Mutating a helical minibinder against a Sel1 repeat protein

The target was a Sel1 repeat family protein from Thalassovita, possibly just one domain of it. Its site was mostly helical, with hydrophobic and aromatic side chains set among several arginines.

Target sequence: MKWRGAHILVLGAALSAAGQPAQPNAFSEAIQAARDGQAAQAVRMFRTLAQDRNGEAQYNLAVLYARGIGVPQSDEMALYWAWRARFTGVKRAKPLTKYLSRSATPDLMEKVQTRLRDDLTQNINEGQKEAMLALGRVYLELTDPSEPELALVWFTIAAALQQPHASTWRDVTARQLDQEQRLTAQERAASIYQQWCDGHGLDHPDLCSYNS

Starting binder, 73 residues: DDDDLTEEEKELEDEFIFLMLWLEFSIDIYGDEEMLEKNEDFMSDLKEMEELIKKLSPEKAEKYMKKFEKLFE

Folding the sequences together gives this model.
Amino acid sequence: MKWRGAHILVLGAALSAAGQPAQPNAFSEAIQAARDGQAAQAVRMFRTLAQDRNGEAQYNLAVLYARGIGVPQSDEMALYWAWRARFTGVKRAKPLTKYLSRSATPDLMEKVQTRLRDDLTQNINEGQKEAMLALGRVYLELTDPSEPELALVWFTIAAALQQPHASTWRDVTARQLDQEQRLTAQERAASIYQQWCDGHGLDHPDLCSYNS
Amino acid sequence: DDDDLTEEEKELEDEFIFLMLWLEFSIDIYGDEEMLEKNEDFMSDLKEMEELIKKLSPEKAEKYMKKFEKLFE
């Protein structure tokens, strides 16, 4: 216990706190697979969790792609999952997206935004209300040029479905638009909200209102 | 004052942020001192952080070292 490398000696006391997971769960099982040297299995387990909106798994998967651990290195998939983690609210995903974007070509960024838009649209169609705020953010933050009118459509629906922070995103975005654009976005949002609630409203009786 | 940073200081701050991301990932995944010491990426990133800190003014070195130490709490 007294021997330590020079690097670890600087930090040795702090490492003991990191070595004790609280309880087994699917996330801790993915961590254990990585610790057991089963990097490909860890990638598959993190991917399943990431697809089910686990933000920490989305972040870890982004890093695994960025470094080629358990999967061939892919800047496209690293950016994709880092943005998904950022939308889920993982704070450290923001600097990761900035870092990866520094070396990204315009073609790479277009591939990433297209994949995000397509997959989030599919998530919405499958009933995932959480994807609506994320899709609006793709239109506002990633699409070049920015598409704030389309973003406002999705933020308006997300706010009606009580998604965290969605009303702030809606109100800030609306200030960038003229009255005609805001009214157009409101009409589109109402139509999409009704269609979505017609298909998924039984799963969300406290969030969906029907014709008045 | 971040807006007054020289170009070299901006590059060092960005490098610090990136190294923190990789070190945090390794700690989250491996967690155990013995496993971390055997991980080539972690040890390389740790060495790079040590070299980075040597390039900083004493005031910045202390600030960044405090942030770095929090990874291990």

The structures and all effects on binding came from prediction, so they are presumably reasonable guesses, but none was measured.

At the start, the binder's first helix supplied most of the interface, laying Phe18, Leu21, Trp22, Phe25 and Ile29 against the target, while several acidic binder residues paired with target arginines. Each step mutated the best design so far, and only improvements were carried forward.

The first step was p.Trp22Leu/p.Asp41Leu. Binder Trp22 lay against target Val63, Arg67, Leu96 and Tyr99, while Asp41, in the binder's third helix, grazed target Arg67 and Ile69. The resulting design was predicted to bind more tightly than the start, and both mutations were kept. In a shifted pose, Leu22 retained only target Arg67 and Leu41 settled on target Ile69. Binder Phe18 gained target Leu96, and binder Met65 and Phe68 reached target Trp3, although binder Glu24 lost its salt bridge to target Arg92. The added hydrophobic packing probably helped, but neither mutation can take the credit alone.

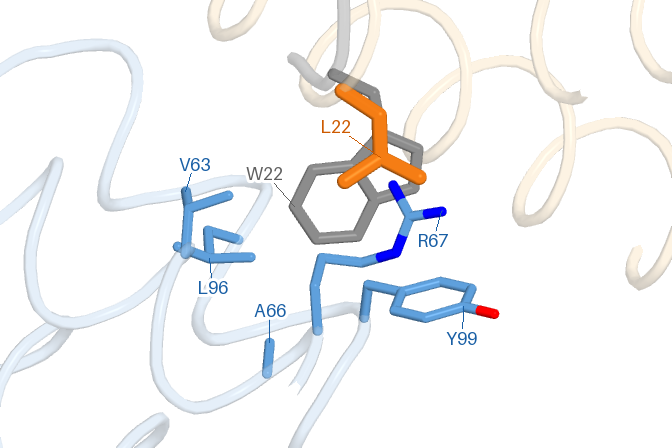
The p.Trp22Leu mutation near target Val63, Arg67, Leu96 and Tyr99, with the old side chain gray, the new one orange and target residues blue. In every panel, a dashed line is a polar contact in that particular model; the text counts only contacts that most of the models share.

Next, p.Tyr30Glu replaced a first-helix tyrosine that rested on target Arg35. Here the mutation sharply lowered predicted binding. The variant could not be placed reliably on the target, so there were no new contacts to read. A carboxylate beside an arginine looks attractive on paper, but it apparently could not substitute for the ring's broad packing surface.

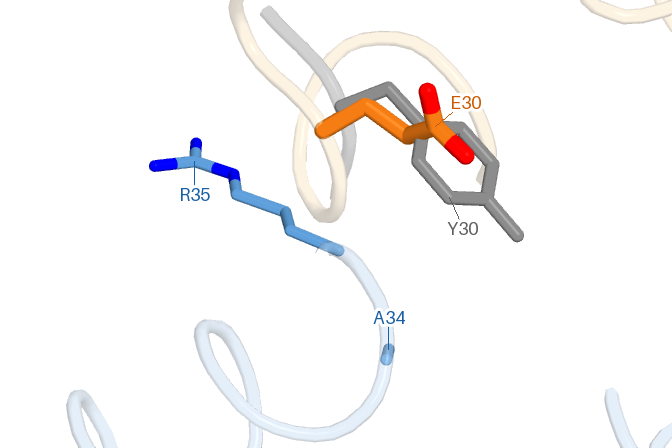
The p.Tyr30Glu variant laid onto the earlier design's pose, beside target Ala34 and Arg35.

The third step, p.Phe18Tyr, added a hydroxyl to a ring that sat against target Leu96 and Tyr99. Introducing it gave an improvement in computed binding, and the tyrosine was carried forward. Tyr18 kept both partners. Salt bridges appeared from binder Glu11 to target Arg102 and from binder Asp14 to target Lys98, while that from binder Asp28 to target Arg92 disappeared. Tyrosine may have preserved the packing while offering a more polar edge, though no specific hydrogen bond explained the gain.

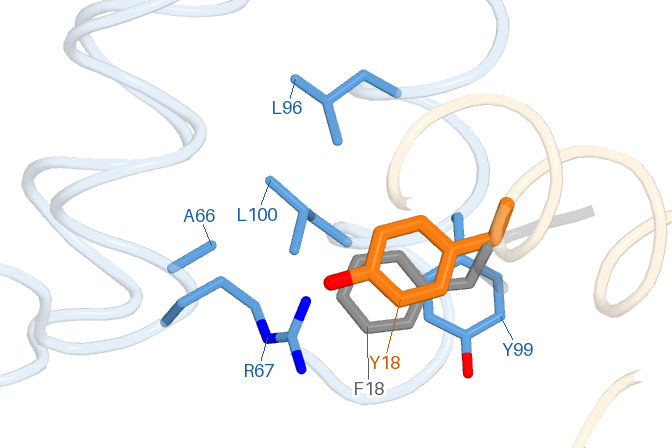
The p.Phe18Tyr mutation among target Arg67, Leu96, Tyr99 and Leu100.

In step four, p.Phe25Gln changed a first-helix ring nestled against target Asn60, Val63 and Leu64. Once glutamine was in place, the binder was predicted to hold the target far more loosely. Gln25 made a hydrogen bond to the backbone of target Asn60 and still touched Val63, but lost Leu64. Binder Glu11 also let go of target Arg102. The hydrogen bond was probably poor compensation for taking an aromatic ring off a hydrophobic patch.

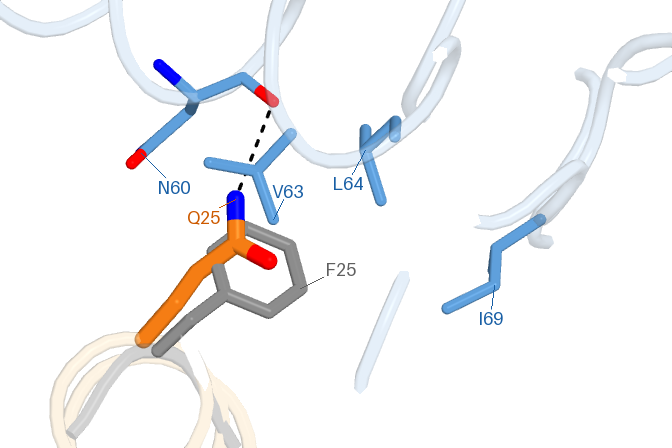
The p.Phe25Gln mutation with target Asn60, Val63, Leu64 and Ile69.

Step five, p.Gly31Ala, moved to the loop after the first helix, where the glycine only brushed target Leu15 and Arg35. What it did to modelled binding, relative to the best design so far, was reduce it. Ala31 made similarly faint contact, with target Gly19 and Arg35, so the contacts explained little. Glycine allows backbone angles that other residues find costly, and this turn may have needed them.

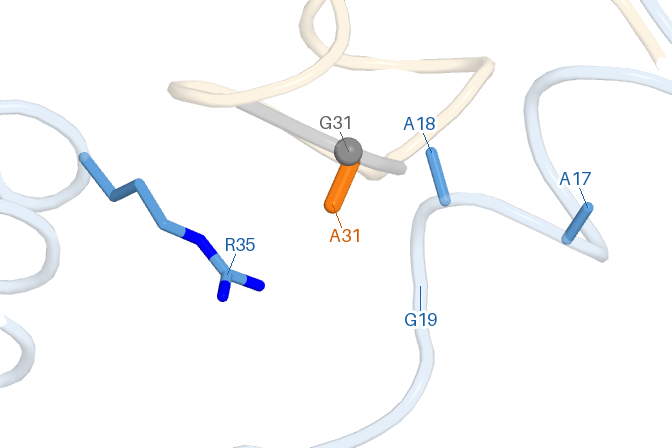
The p.Gly31Ala mutation near target Ala17, Ala18, Gly19 and Arg35.

The sixth step was p.Ile17Leu/p.Leu22Val, at first-helix residues that touched target Pro95 and Arg67, respectively. What the pair produced was weaker predicted binding. Both new side chains kept those partners, but the pose moved, binder Asp14 stopped packing against target Arg102, and binder Glu7 formed a salt bridge with that arginine. Valine is shorter than leucine and less comfortable in a helix, which might account for the loss, although the two mutations were not separated.

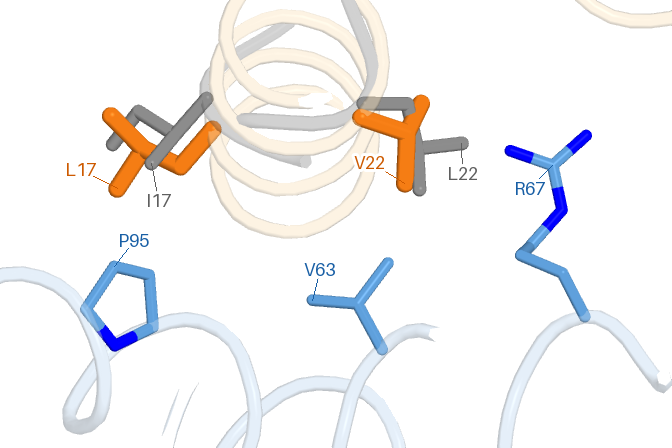
The p.Ile17Leu/p.Leu22Val mutations with target Val63, Arg67 and Pro95.

Step seven evaluated p.Glu37Trp, at a second-helix position with no consistent target contact. The result was a looser predicted binder than the best design so far. Trp37 merely skimmed target Ile8, the pose changed, and binder Phe72 lost its contact with target Val10. The large ring seems to have found no pocket that would repay the rearrangement.

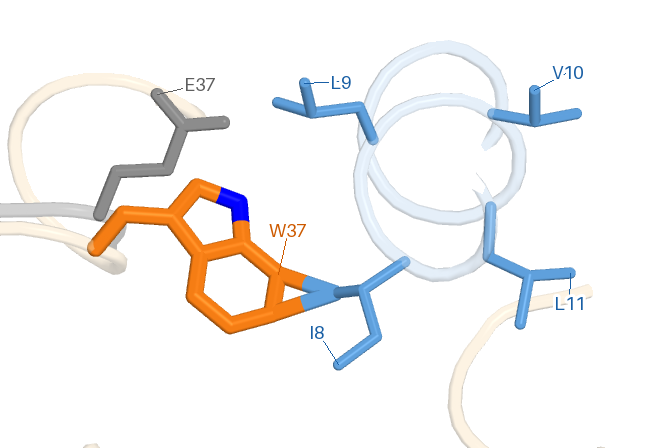
The p.Glu37Trp mutation beside target Ile8, Leu9, Val10 and Leu11.

In step eight, p.Tyr18Lys replaced the ring lying on target Leu96 and Tyr99. Here the substitution lowered computed binding a great deal. In an altered pose, Lys18 kept target Tyr99 but lost Leu96, and the salt bridges from binder Glu11 to target Arg102 and binder Asp14 to target Lys98 broke. Lysine probably covered the patch poorly while bringing positive charge to an already basic stretch of the target.

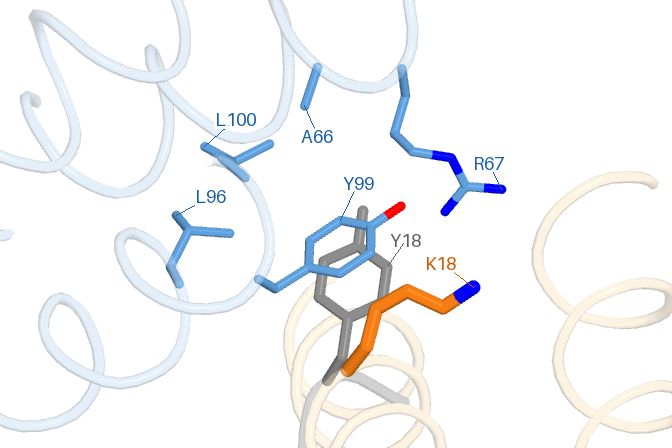
The p.Tyr18Lys mutation among target Arg67, Leu96, Tyr99 and Leu100.

The ninth step, p.Tyr18Gly/p.Glu33Lys, took the same ring off target Leu96 and Tyr99 and reversed the charge of a second-helix glutamate that touched target Leu11. Introducing both brought a decline in predicted binding. Gly18 scarcely reached the target, Lys33 leaned on target Trp3, and the binder shifted so that its Glu11 paired with target Lys98 instead of Arg102. Loss of the ring was a plausible cause, but the charge reversal could also have contributed.

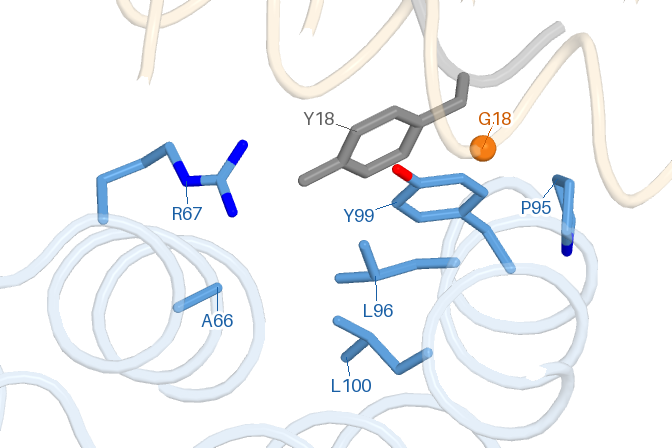
The p.Tyr18Gly mutation with target Pro95, Leu96, Tyr99 and Leu100.

Step ten, p.Gly31Val, returned to the loop glycine that lightly touched target Leu15 and Arg35. Once valine was there, the design was expected to bind much more loosely. Yet Val31 packed against both of those residues, and binder Ile29 gained target Ala34. Extra contact was evidently not enough. The alanine and valine results together suggested strain in the turn, with the branched side chain the harder to accommodate.

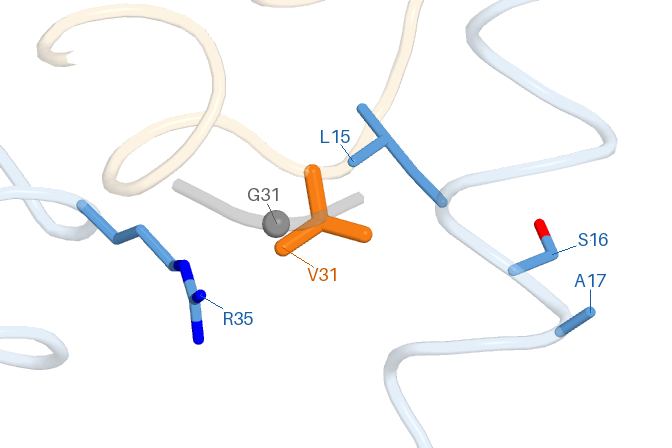
The p.Gly31Val mutation near target Leu15, Ser16, Ala17 and Arg35.

Then came p.Leu22Arg/p.Ile29Asp. Binder Leu22 rested on target Arg67, while binder Ile29 touched target Phe46 and made a backbone hydrogen bond to target Arg35. What this variant did to predicted binding was reduce it severely, and no trustworthy pose emerged. An arginine facing another arginine could have been responsible, as could a carboxylate pressed against a hydrophobic surface, or both.

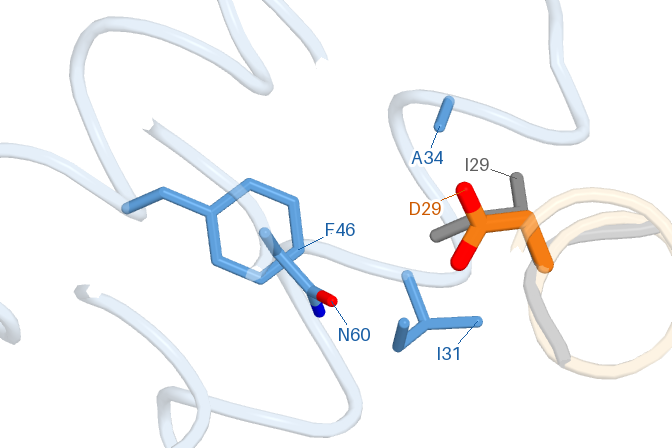
The p.Ile29Asp mutation, laid onto the earlier design's pose, with target Ile31, Ala34, Phe46 and Asn60.

The twelfth step, p.Ile29Met, changed only that isoleucine, with its contact to target Phe46 and its backbone bond to target Arg35. What it produced was tighter modelled binding, and this became the best design so far. Met29 preserved both interactions and also reached target Ile31, Ala34 and Asn60. Binder Tyr30 gained target Ala34, while binder Glu11 parted from target Arg102. The longer, more flexible side chain probably filled this largely hydrophobic recess more completely.

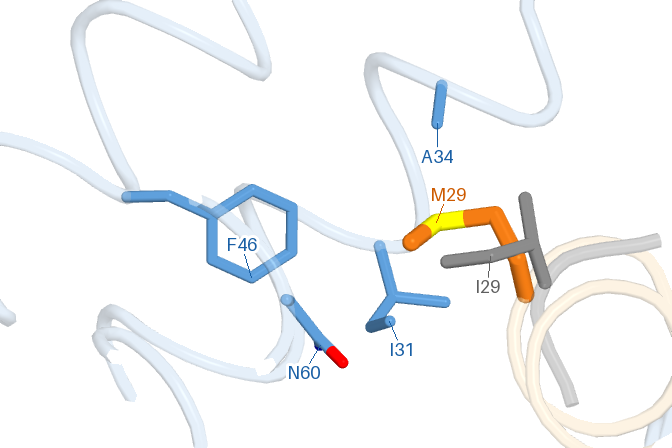
The p.Ile29Met mutation among target Ile31, Ala34, Phe46 and Asn60.

In step thirteen, p.Tyr30Lys replaced the neighboring tyrosine, which now lay on target Ala34 and had a backbone hydrogen bond to target Arg35. The resulting binder was predicted to be far looser than the best design so far. Lys30 hardly touched either residue, and binder Met35 lost its packing against target Arg35. Since both charges had now fared badly at this position, the missing ring was a likelier explanation than charge repulsion alone.

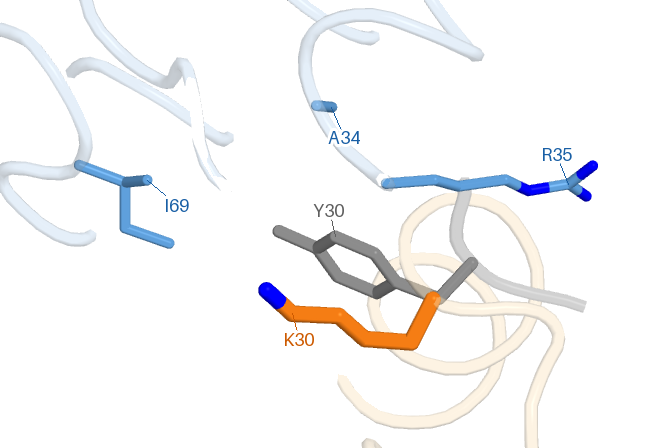
The p.Tyr30Lys mutation beside target Ala34, Arg35 and Ile69.

Step fourteen was p.Asp28Asn/p.Leu46Tyr. Binder Asp28 made a backbone hydrogen bond to target Arg35, and Leu46, in the binder's third helix, had no lasting target contact. Here the pair raised predicted binding, and both mutations were retained. The pose adjusted, with Asn28 keeping the backbone bond and Tyr46 both packing against target Trp3 and hydrogen bonding to its backbone. Tyrosine's ring and hydroxyl suit that double role and may explain the gain, but it was never tested apart from the asparagine.

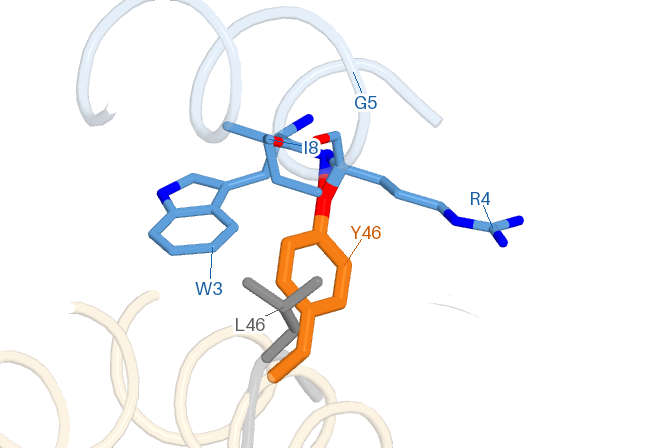
The p.Leu46Tyr mutation, with the old binder laid onto the new pose, near target Trp3, Arg4, Gly5 and Ile8.

Next, p.Glu24Asp shortened a first-helix glutamate that by now touched target Leu15 and again formed a salt bridge with target Arg92. Introducing it gave no appreciable shift in computed binding, so glutamate stayed. The pose moved, and Asp24 made only glancing contact with target Ala13 and Arg92. That salt bridge apparently contributed little, as is common when water competes for the charges.

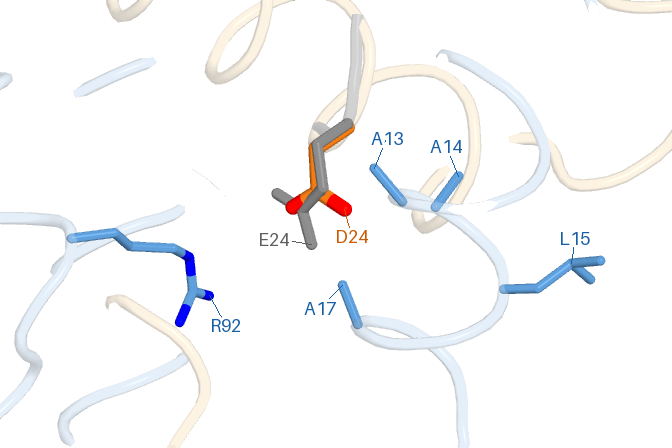
The p.Glu24Asp mutation with target Ala13, Leu15 and Arg92.

Step sixteen, p.Tyr18Glu, put an acid in place of the ring on target Leu96 and Tyr99. With that change made, the binder was predicted to grip the target far more loosely. In a shifted pose, Glu18 kept target Tyr99 and formed a salt bridge with target Arg102, but lost Leu96. Lysine, glycine and glutamate had all given up packing on that leucine, which suggested that aromatic coverage mattered more here than complementary charge.

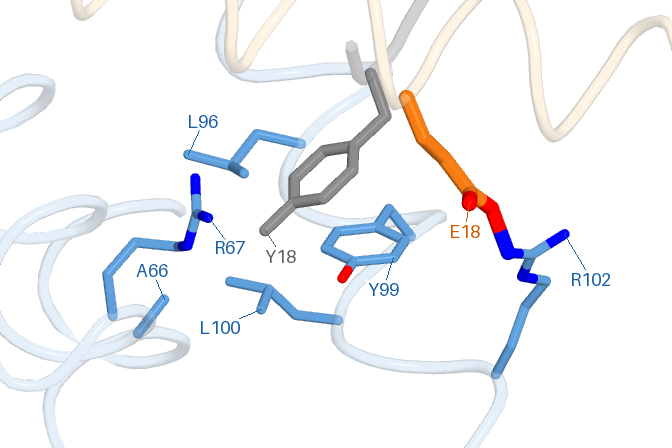
The p.Tyr18Glu mutation among target Leu96, Tyr99, Leu100 and Arg102.

In step seventeen, p.Lys70Glu reversed a fourth-helix charge that only just reached target Lys91. What it did to predicted binding was essentially nothing, and it was not kept. Glu70 remained at the same fringe, probably too loosely associated with the target lysine for its charge to count.

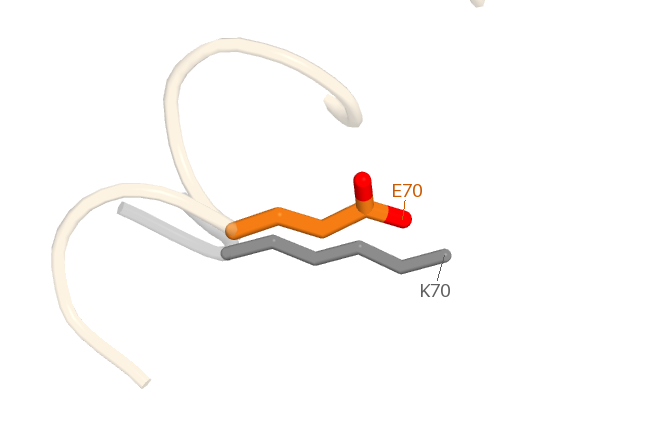
The p.Lys70Glu mutation, with no target residue near enough to be drawn.

Step eighteen, p.Glu37Asp, shortened the second-helix glutamate, which still had no regular partner on the target. What it produced was virtually unaltered modelled binding, so glutamate remained. Asp37 hydrogen bonded to target Trp3, and as the pose shifted, binder Ile27, Glu33 and Leu36 gained target Leu15, Arg4 and Trp3, respectively. These added contacts did not explain the lack of change.

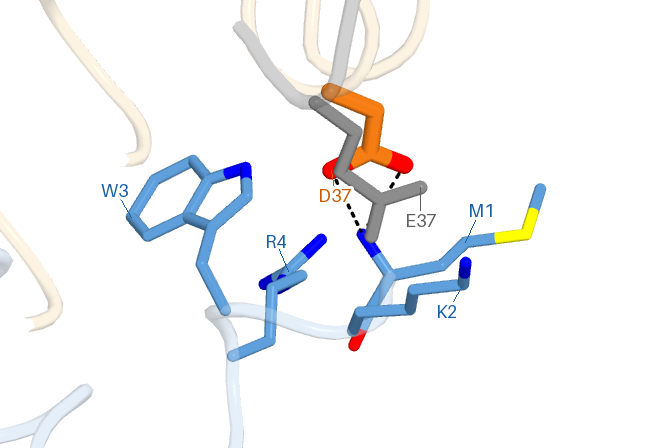
The p.Glu37Asp mutation beside target Met1, Lys2, Trp3 and Arg4.

The best design overall came from step fourteen and was predicted to bind far better than the start. It carried p.Phe18Tyr/p.Trp22Leu/p.Asp28Asn/p.Ile29Met/p.Asp41Leu/p.Leu46Tyr.

Final binder sequence: DDDDLTEEEKELEDEFIYLMLLLEFSINMYGDEEMLEKNELFMSDYKEMEELIKKLSPEKAEKYMKKFEKLFE

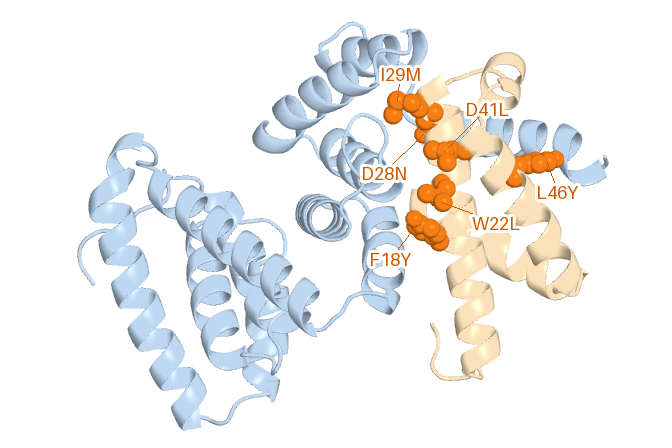
The whole final complex, with the target pale blue, the binder pale orange and side chains that differ from the start as orange spheres.

For this target, the predictions favored a first helix with a hydrophobic, aromatic face. That meant a ring at binder position 18, preferably tyrosine, on target Leu96 and Tyr99; phenylalanine at 25 on target Asn60, Val63 and Leu64; methionine at 29 reaching target Ile31, Ala34 and Phe46; and tyrosine at 30 beside target Ala34 and Arg35, followed by glycine in the turn. Leucines at binder positions 22 and 41, near target Arg67 and Ile69, were favored as a pair, as were asparagine at 28 and tyrosine at 46, the latter on target Trp3. Binder Leu21 on target Pro95 and Leu96, and the salt bridges from binder Asp14 and Asp45 to target Arg102 and Arg67, were present at both start and finish but went untested.

The predictions disfavored charged replacements for the binder's rings at 18 and 30, glutamine at 25, alanine or valine at 31, and tryptophan at 37, while modest changes to peripheral charged residues made little difference. Despite the target's many arginines, keeping its hydrophobic patches covered appeared to count for more than adding a salt bridge.